The starting design is a 63-residue, three-helix minibinder directed at a cytochrome P460 domain-containing protein from Cystobacterineae. All structures and binding changes described here are computed for each variant, not measured.

Target sequence: MTPRPLLLSLLLAAACGPSSSVDEGLGVVQELDTSEQGITAFVRSGDYKSWLAEPTVHDTRAPHGSKVRVFFNDLVVRSLRDGNATHPVGSILVKELFEDDGKTLRGHALDVKVTDGAGKDTWIFYEGFGPDYSNNYYGRAHSACHSCHSDGKDYVTTPLP

Starting binder: MKSKNPEVDKMFDELQAAFDEMKKAGSSDDEIVKYLLDLVENSPLKDDPLVLQFFDDIVDSMV

This is the structural model for those sequences.
Amino acid sequence: MTPRPLLLSLLLAAACGPSSSVDEGLGVVQELDTSEQGITAFVRSGDYKSWLAEPTVHDTRAPHGSKVRVFFNDLVVRSLRDGNATHPVGSILVKELFEDDGKTLRGHALDVKVTDGAGKDTWIFYEGFGPDYSNNYYGRAHSACHSCHSDGKDYVTTPLP
Amino acid sequence: MKSKNPEVDKMFDELQAAFDEMKKAGSSDDEIVKYLLDLVENSPLKDDPLVLQFFDDIVDSMV
Repeated sequence: MTPRPLLLSLLLAAACGPSSSVDEGLGVVQELDTSEQGITAFVRSGDYKSWLAEPTVHDTRAPHGSKVRVFFNDLVVRSLRDGNATHPVGSILVKELFEDDGKTLRGHALDVKVTDGAGKDTWIFYEGFGPDYSNNYYGRAHSACHSCHSDGKDYVTTPLP
Repeated sequence: MKSKNPEVDKMFDELQAAFDEMKKAGSSDDEIVKYLLDLVENSPLKDDPLVLQFFDDIVDSMV
């Protein structure tokens, strides 16, 4: 064994090194592996397709946006039906992102509630684009763009179908 | 939130900061959309799908 696994030097580097980012993954939540790779595997599997879904692929307001279709897991469905101001841990939404033809799937968005509370940092947000989903983003939302929908909606603005 | 491209992440920050500043200043939604679209279209990332979708998410948040 080499002394290179001397974790003592890593401990000194951690004490004096760059600030670590927050661990974005929280293990398994509602049977979803919330790591970037876990979410990528989940959206590519299509297992969400059995969930309650919007009836059709539809436009958004944005001039360059995808055509979209949203799927809701049972927890978010119950929470929206009950009129909850915040959603329970394990609430998951999947948004399918389509080309302008409304038929060619180009990617996915996924939101998962990972801690209790009303802050945007209680969610992990993911968007990924095919064919291999290497072009993605992932993590806790720190941006104010989602705060526009925090007025009692806890970042879920798509109504139940 | 992080992507695989630091330039995309910088663009996210720029779009978000402009949105926040314009909302605080009382700009109309139409003014904000036009300004953010101009930022995207004048950038080298104007065809990047993450940047375009981030812009779309901002626009949808204004309803």

The binder's third helix supplies much of the interface. At one end, Leu50 rests against target Glu127, Phe129 and Asn135 through Tyr137; further along, the helix follows the target loop from Thr60 to Gly65. The binder's N-terminus forms backbone hydrogen bonds with target Tyr138 and Arg140, and Phe12 in its first helix leans on target Tyr137. This design is the initial reference, the best so far, on which substitutions are made.

Round 1 introduces F12L, I58E and V63E, and in silico, affinity declines relative to the reference. The binder gives up an aromatic ring against target Tyr137 and gains acids where Ile58 and Val63 graze target Cys145 and Arg61. No reliable pose emerges, so the new contacts are unknown.

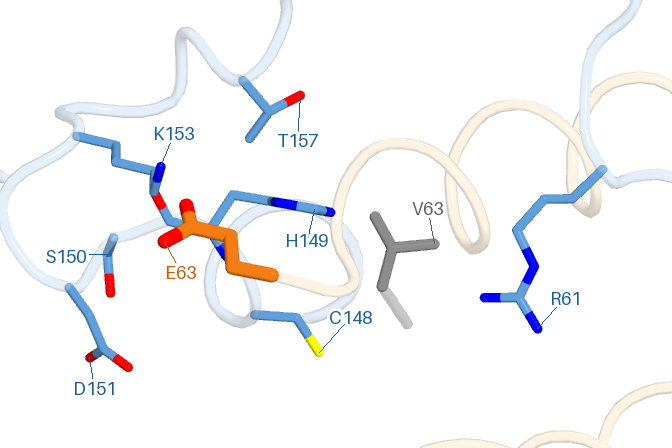
V63E laid onto the reference pose, with the old side chain gray, the new one orange and target residues, including Arg61, Asp151 and Lys153, blue. Throughout, dashed lines are the polar contacts of just the one model drawn; the text counts only contacts that most of the models share.

In round 2, after D20P, D57M and V59T, predicted binding deteriorates sharply, and the binder cannot be placed with confidence. In the reference, Asp57 lies near the like-charged target Glu127, and Val59 meets target Arg61 and Ala62. Binder Asp20 has no stable partner, but proline there may disrupt the first helix.

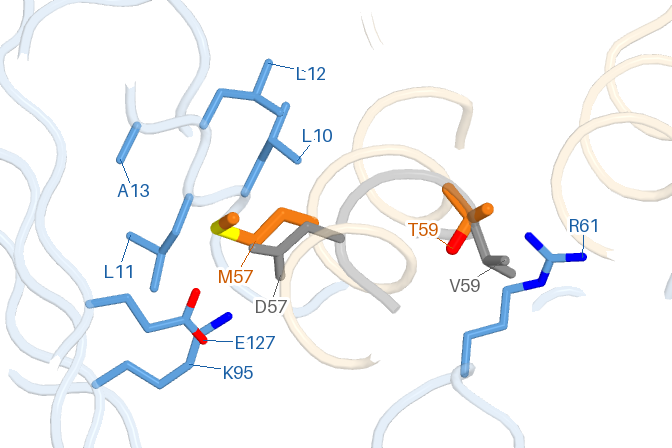
D57M and V59T, with target Arg61, Lys95 and Glu127.

Following D20N, L37I and F55Y in round 3, modelled binding is reduced. Binder Phe55 originally lies against target Pro63, a favorable ring-to-ring pairing, and Leu37 in the second helix brushes target His64. The variant's pose is uncertain, leaving the cost of these conservative changes unexplained.

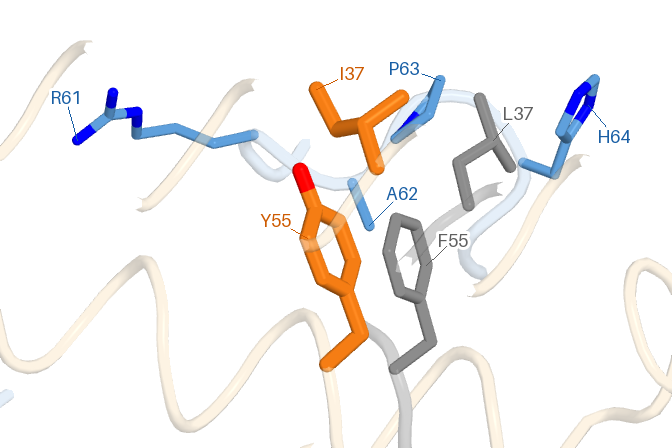
F55Y and L37I, with target Arg61 through His64.

Round 4 combines M1Q, K4T and D57S, and computed affinity falls far below the reference. No dependable pose results. The loss may reflect removal of binder Met1's nonpolar contact with target Tyr137 and Gly139, or of Lys4's salt bridge to target Glu36.

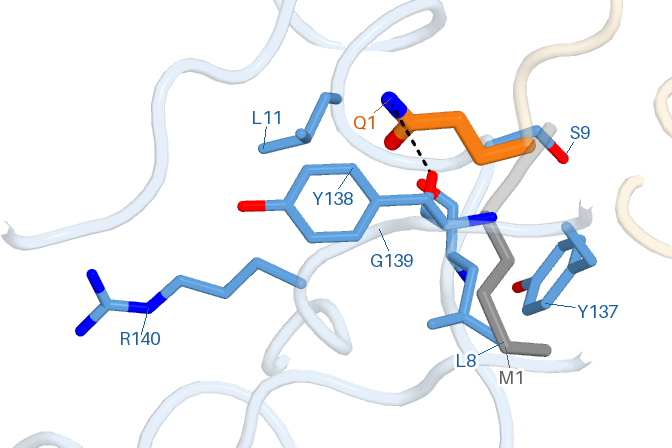
M1Q, with target Tyr137 through Arg140.

After K4E, F12Y, P49D and F55R in round 5, predicted binding worsens. Binder position 4 reverses its charge beside target Glu36, and the side chains touching target Tyr137, Phe129 and Pro63 all become more polar. That plausibly suits these rings poorly, although the new arrangement is unresolved.

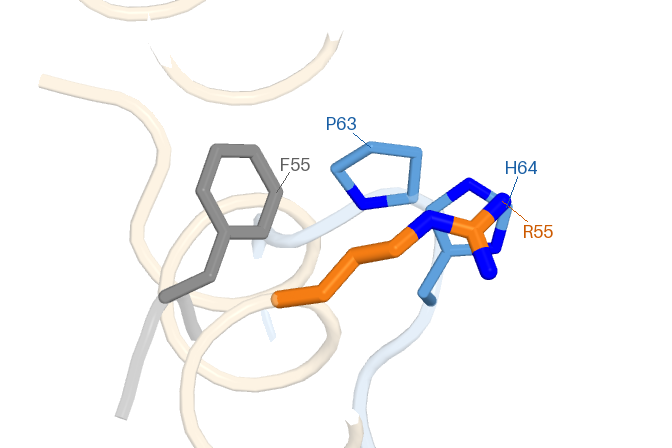
F55R laid onto the reference pose, with target Pro63 and His64.

Following Q16S, P49K and M62F in round 6, expected binding is essentially unaltered. Binder Ser16 touches target Cys145, replacing glutamine's contact with Ala144 and hydrogen bond to the Cys145 backbone. Binder Lys49 still rests on target Phe129, the Phe62 backbone bonds to target Arg61, and Gln53 gains a hydrogen bond to target Arg106. These exchanges bring no net benefit and are not kept.

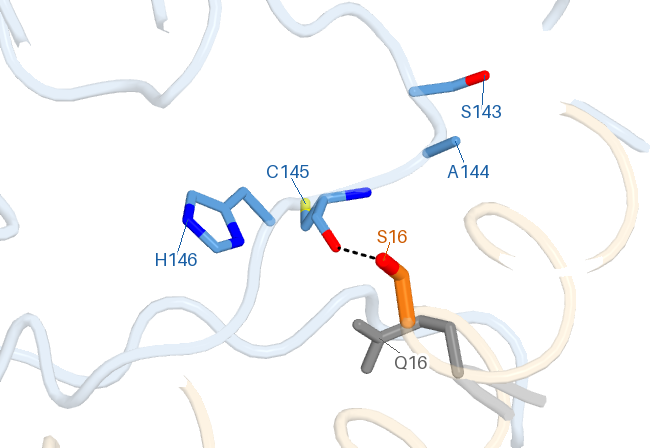
Q16S, with target Ser143 through His146.

Round 7 makes F12H, L50K and F54L, and in silico, affinity declines, with no trustworthy pose. Binder Phe12 and Leu50 both contact target Tyr137 in the reference, whereas Phe54 only skims target Ser143. Placing lysine's charge in the closely surrounded Leu50 site is one possible penalty.

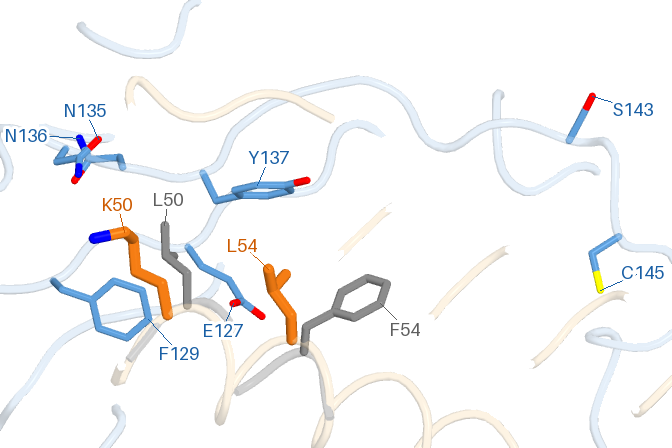
L50K and F54L, with target Glu127, Phe129, Tyr137 and Ser143.

In round 8, predicted binding after K4G, L50Y and V59E deteriorates markedly. Tyrosine may be too bulky for the binder's Leu50 site, glycine cannot bridge to target Glu36, and glutamate replaces a nonpolar contact with target Arg61 and Ala62. Without a reliable pose, these explanations remain tentative.

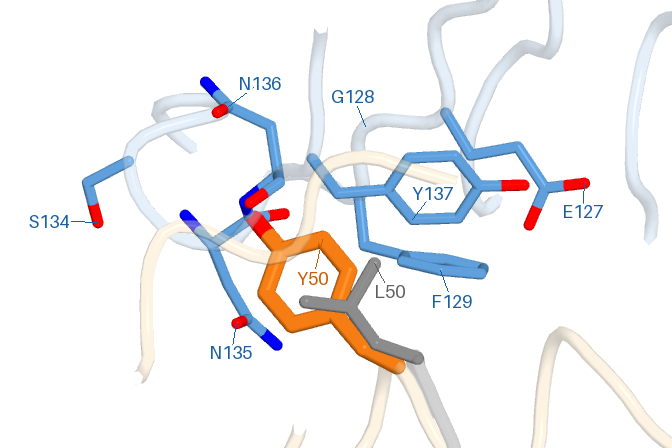
L50Y laid onto the reference pose, with target Glu127, Phe129 and Asn135 through Tyr137.

Following Q16E, P49T and D57E in round 9, modelled binding is greatly enhanced. Binder Glu16 trades contacts with target Ala144 and Cys145 for a salt bridge to target Lys120. Binder Glu57, one methylene longer than aspartate, bridges to target Lys95 and touches Glu127, whose like charge remains close. Binder Thr49 keeps the contact with target Phe129.

Elsewhere, binder Lys4, Asp56 and Asp60 gain hydrogen bonds to the target backbone at Ser134, His64 and Ala62, respectively, while Gln53 leaves target Leu97 and Asp60 leaves target Thr60. Pairing acids with the target's lysines is a plausible source of the gain, but no substitution is isolated. All three carry forward in the new reference.

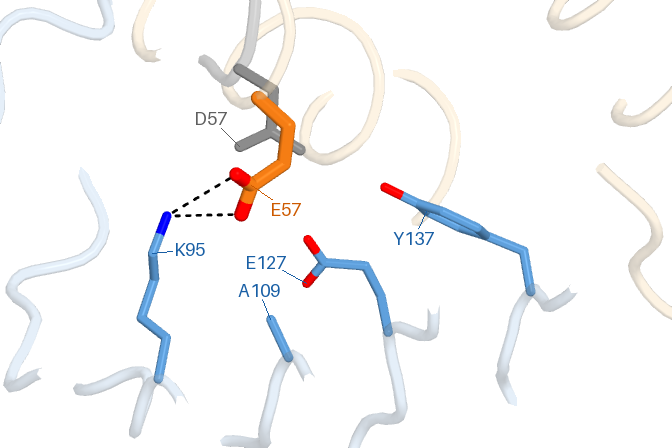
D57E, with target Lys95, Ala109, Glu127 and Tyr137.

Round 10 introduces M1I, T49W, L50R and D56Q, and computed affinity drops steeply relative to this reference. The pose is uncertain, but all four binder positions previously make contacts: Met1 with target Phe125 and Tyr137 through Arg140, Thr49 and Leu50 around target Phe129, and Asp56 with the backbone and side chain of target His64. Added bulk and charge beside Phe129 may be hard to accommodate.

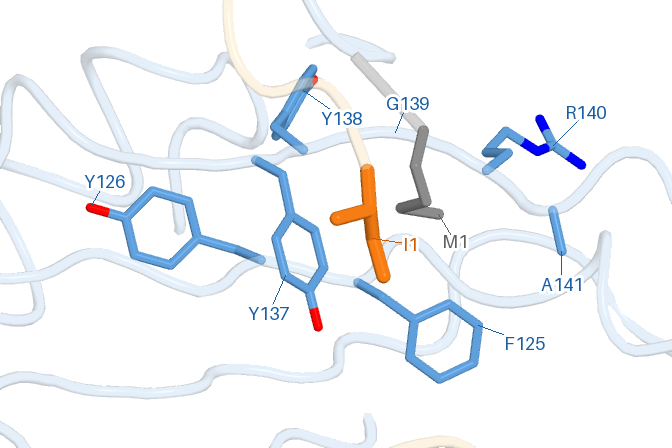
M1I laid onto the reference pose, with target Phe125 and Tyr137 through Ala141.

After K2S, T49P, L52E and E57D in round 11, predicted binding deteriorates severely. Binder Ser2 retains the backbone bond to target Tyr138, while Pro49 and Glu52 still meet target Phe129 and His64. Binder Asp57 stops touching target Glu127 but keeps the Lys95 bridge, so that bridge alone does not secure the earlier gain. Loosening at the binder's N-terminus may contribute, as Met1 leaves target Tyr137 and Gly139 and Lys4 releases target Ser134.

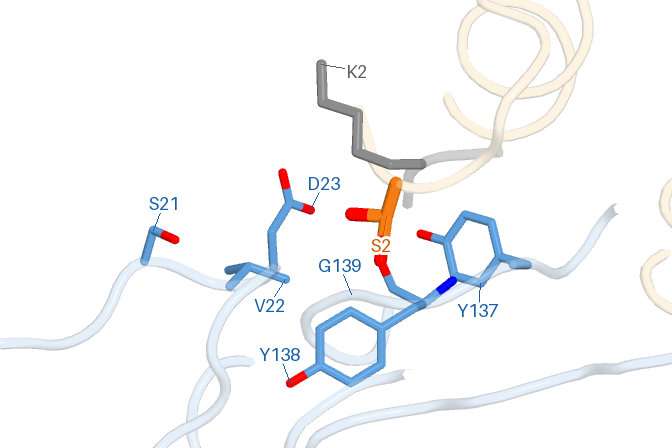
K2S, with target Tyr137, Tyr138 and Gly139.

Following K2S, T49P, E57D and D60N in round 12, expected binding is strongly reduced. Binder Leu52 is intact here, so a large loss does not require L52E. Binder Asn60 keeps the bond to target Ala62 and adds contacts with Thr60 and Arg61, while binder Phe54 loses target Tyr137. The Lys95 bridge again survives, and the contacts do not clearly explain the size of the decline.

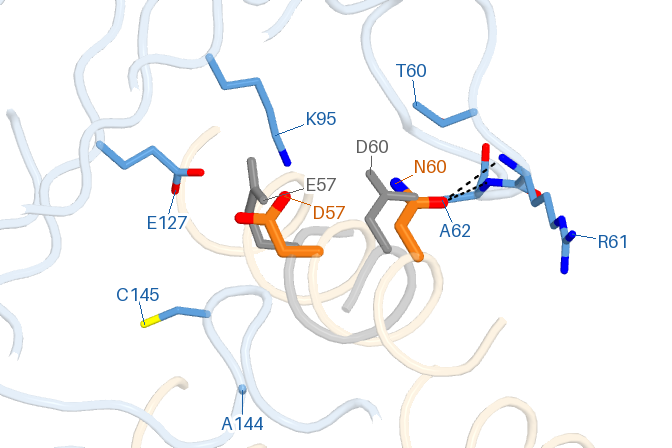
E57D and D60N, with target Thr60 through Ala62, Lys95 and Glu127.

Round 13 combines D56L, V59S and D60H, and in silico, affinity declines sharply. Binder Val59 is only a marginal contact in the reference, but Asp56 and Asp60 hydrogen-bond to target His64 and Ala62. Leucine's side chain cannot make such bonds, so the hold on this loop probably suffers, though no firm pose confirms it.

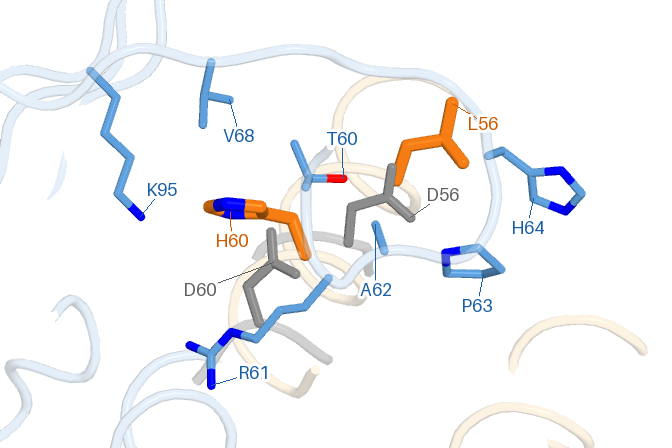
D60H and D56L, with target Thr60 through His64 and Lys95.

In round 14, modelled binding after M1W, F12Y and S61H worsens greatly. Binder Trp1 reaches target Ala141 but lacks methionine's contacts with Phe125 and Tyr138. Binder Tyr12 stays on target Tyr137 and adds a hydrogen bond to Glu127, while His61 remains peripheral. Binder Asp60 exchanges its bond to target Ala62 for a Lys95 salt bridge and contact with Thr60. The new polar pairings apparently fail to offset what is displaced.

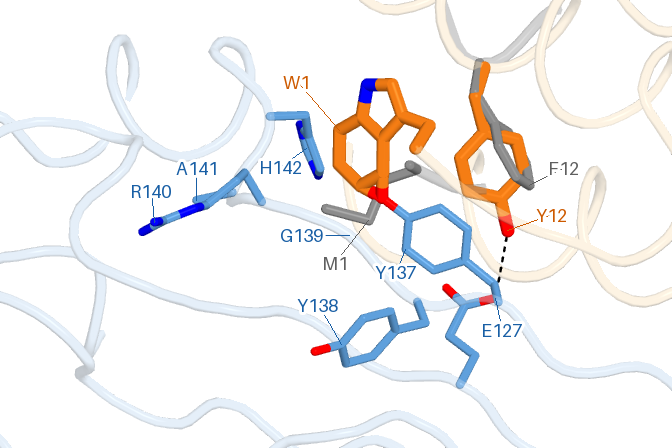
M1W and F12Y, with target Glu127 and Tyr137 through His142.

Following Q53I, F54T and V63W in round 15, predicted binding is much reduced. Binder Ile53 keeps target Phe129 and swaps Glu127 for Arg106, while position 63 moves from target Lys153 to Arg61. Binder Thr54 bonds to target Glu127 instead of covering Tyr137, and binder Phe12, Thr49 and Leu50 lose target Tyr137, Phe129 and Asn136, respectively. Poorer coverage of the aromatic patch may outweigh new contacts elsewhere.

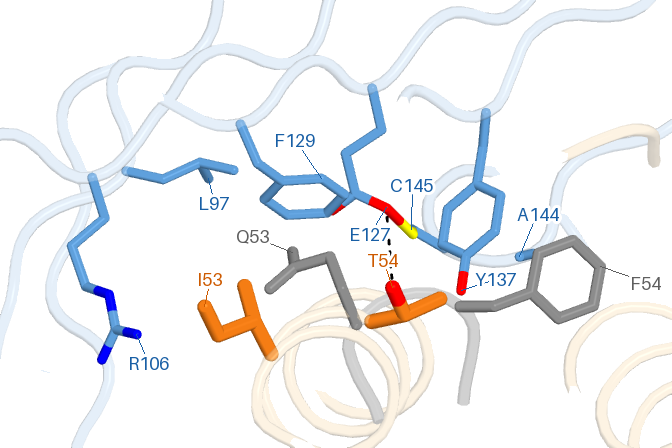
Q53I and F54T, with target Arg106, Glu127, Phe129 and Tyr137.

Round 16 makes S3L, L52F and D60Q, and computed affinity falls far below the reference. Each binder side chain grows: at position 3 near target Asn136 and Tyr137, at 52 against target His64, and at 60, where aspartate bonds to target Ala62. The variant has no convincing pose, and the cause remains open.

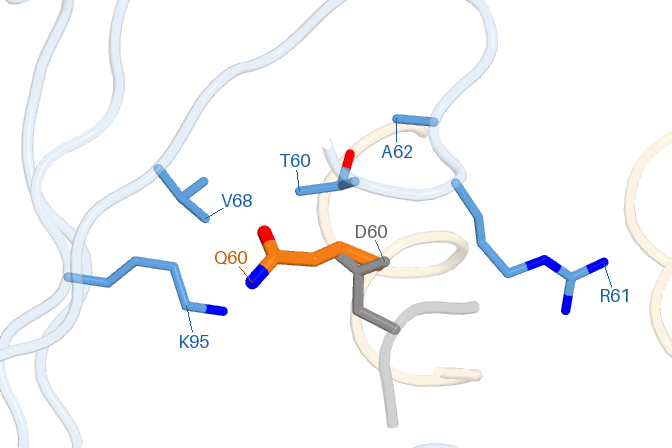
D60Q, with target Thr60 through Ala62, Val68 and Lys95.

After E16Q, L52F, E57D and V63A in round 17, expected binding deteriorates steeply. Binder Gln16 returns to target Ala144 and Asp57 bonds to target Tyr137, so the bridges to Lys120 and Lys95 both disappear. Binder Phe52 still meets target His64, but Ala63 loses target Lys153, and Lys4, Thr49 and Leu50 also shed contacts. The result is consistent with a role for the glutamates without isolating either.

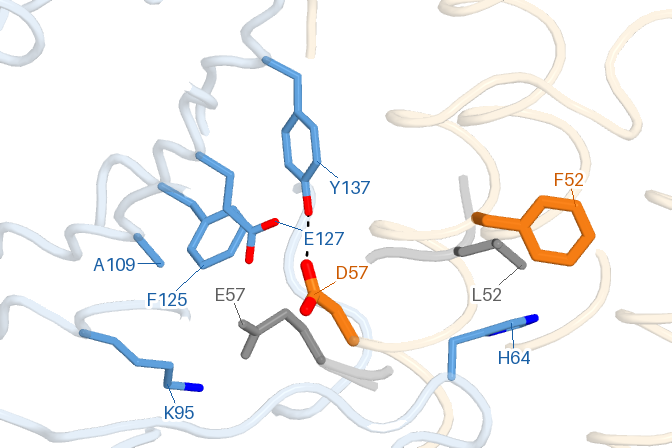
E57D and L52F, with target His64, Lys95, Glu127 and Tyr137.

Following A17K, F19Y, D20E and Q53S in round 18, predicted binding is enhanced. In the binder's first helix, Glu20 rests on target Cys148 in place of aspartate's hydrogen bond to Ser143, Tyr19 grazes the same cysteine, and Lys17 has no stable partner. Binder Ser53 keeps target Phe129, while both it and Glu57 cease to press on target Glu127. Less crowding around that acid may help, although the individual effects cannot be separated. All four substitutions are kept.

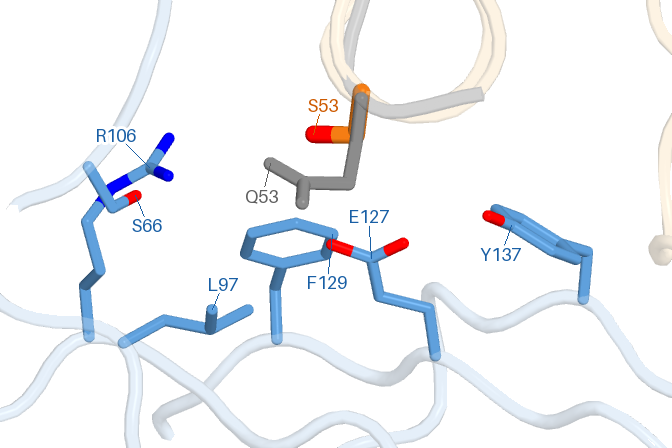
Q53S, with target Arg106, Glu127, Phe129 and Tyr137.

The round 18 variant is the best design overall. It carries Q16E, A17K, F19Y, D20E, P49T, Q53S and D57E, has a confidently modelled interface, and is predicted to bind far better than the starting design.

Final binder: MKSKNPEVDKMFDELEKAYEEMKKAGSSDDEIVKYLLDLVENSPLKDDTLVLSFFDEIVDSMV

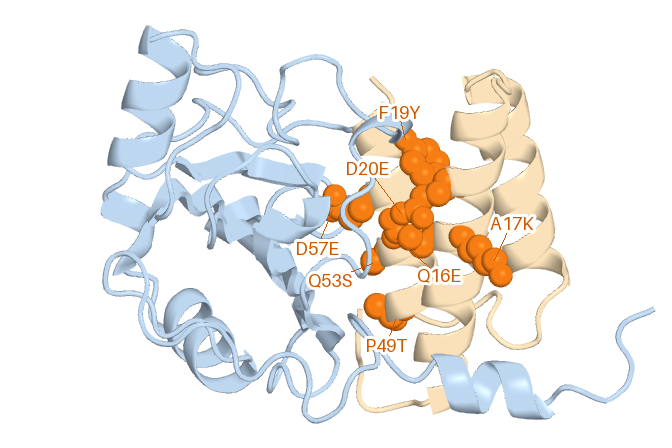
The whole final complex, with the target pale blue, the binder pale orange and side chains that differ from the start as orange spheres.

The predictions favor a binder that covers the target's aromatic strand residues with largely nonpolar side chains. Binder Met1, Phe12, Leu50 and Phe54 surround target Tyr137, with Met1 also reaching Phe125, while Leu50 and the small Thr49 and Ser53 meet target Phe129. Hydrogen bonds to target Tyr138 and Ser134 hold the binder's N-terminus. Along the target loop from Ala62 to Gly65, the favored pattern is hydrophobic contact from binder Leu52, Phe55 and Val59, with hydrogen bonds from Asp56 and Asp60. The best designs also place glutamates at positions 16 and 57, facing target Lys120 and Lys95.

The predictions disfavor combinations that put charge or bulk at binder position 50, replace Met1, Phe12, Phe54 or Phe55, remove the loop-binding aspartates, or shorten Glu57. Because every round changes several residues, these preferences are inferred from groups of substitutions, and an added hydrogen bond or salt bridge does not by itself signal better predicted binding.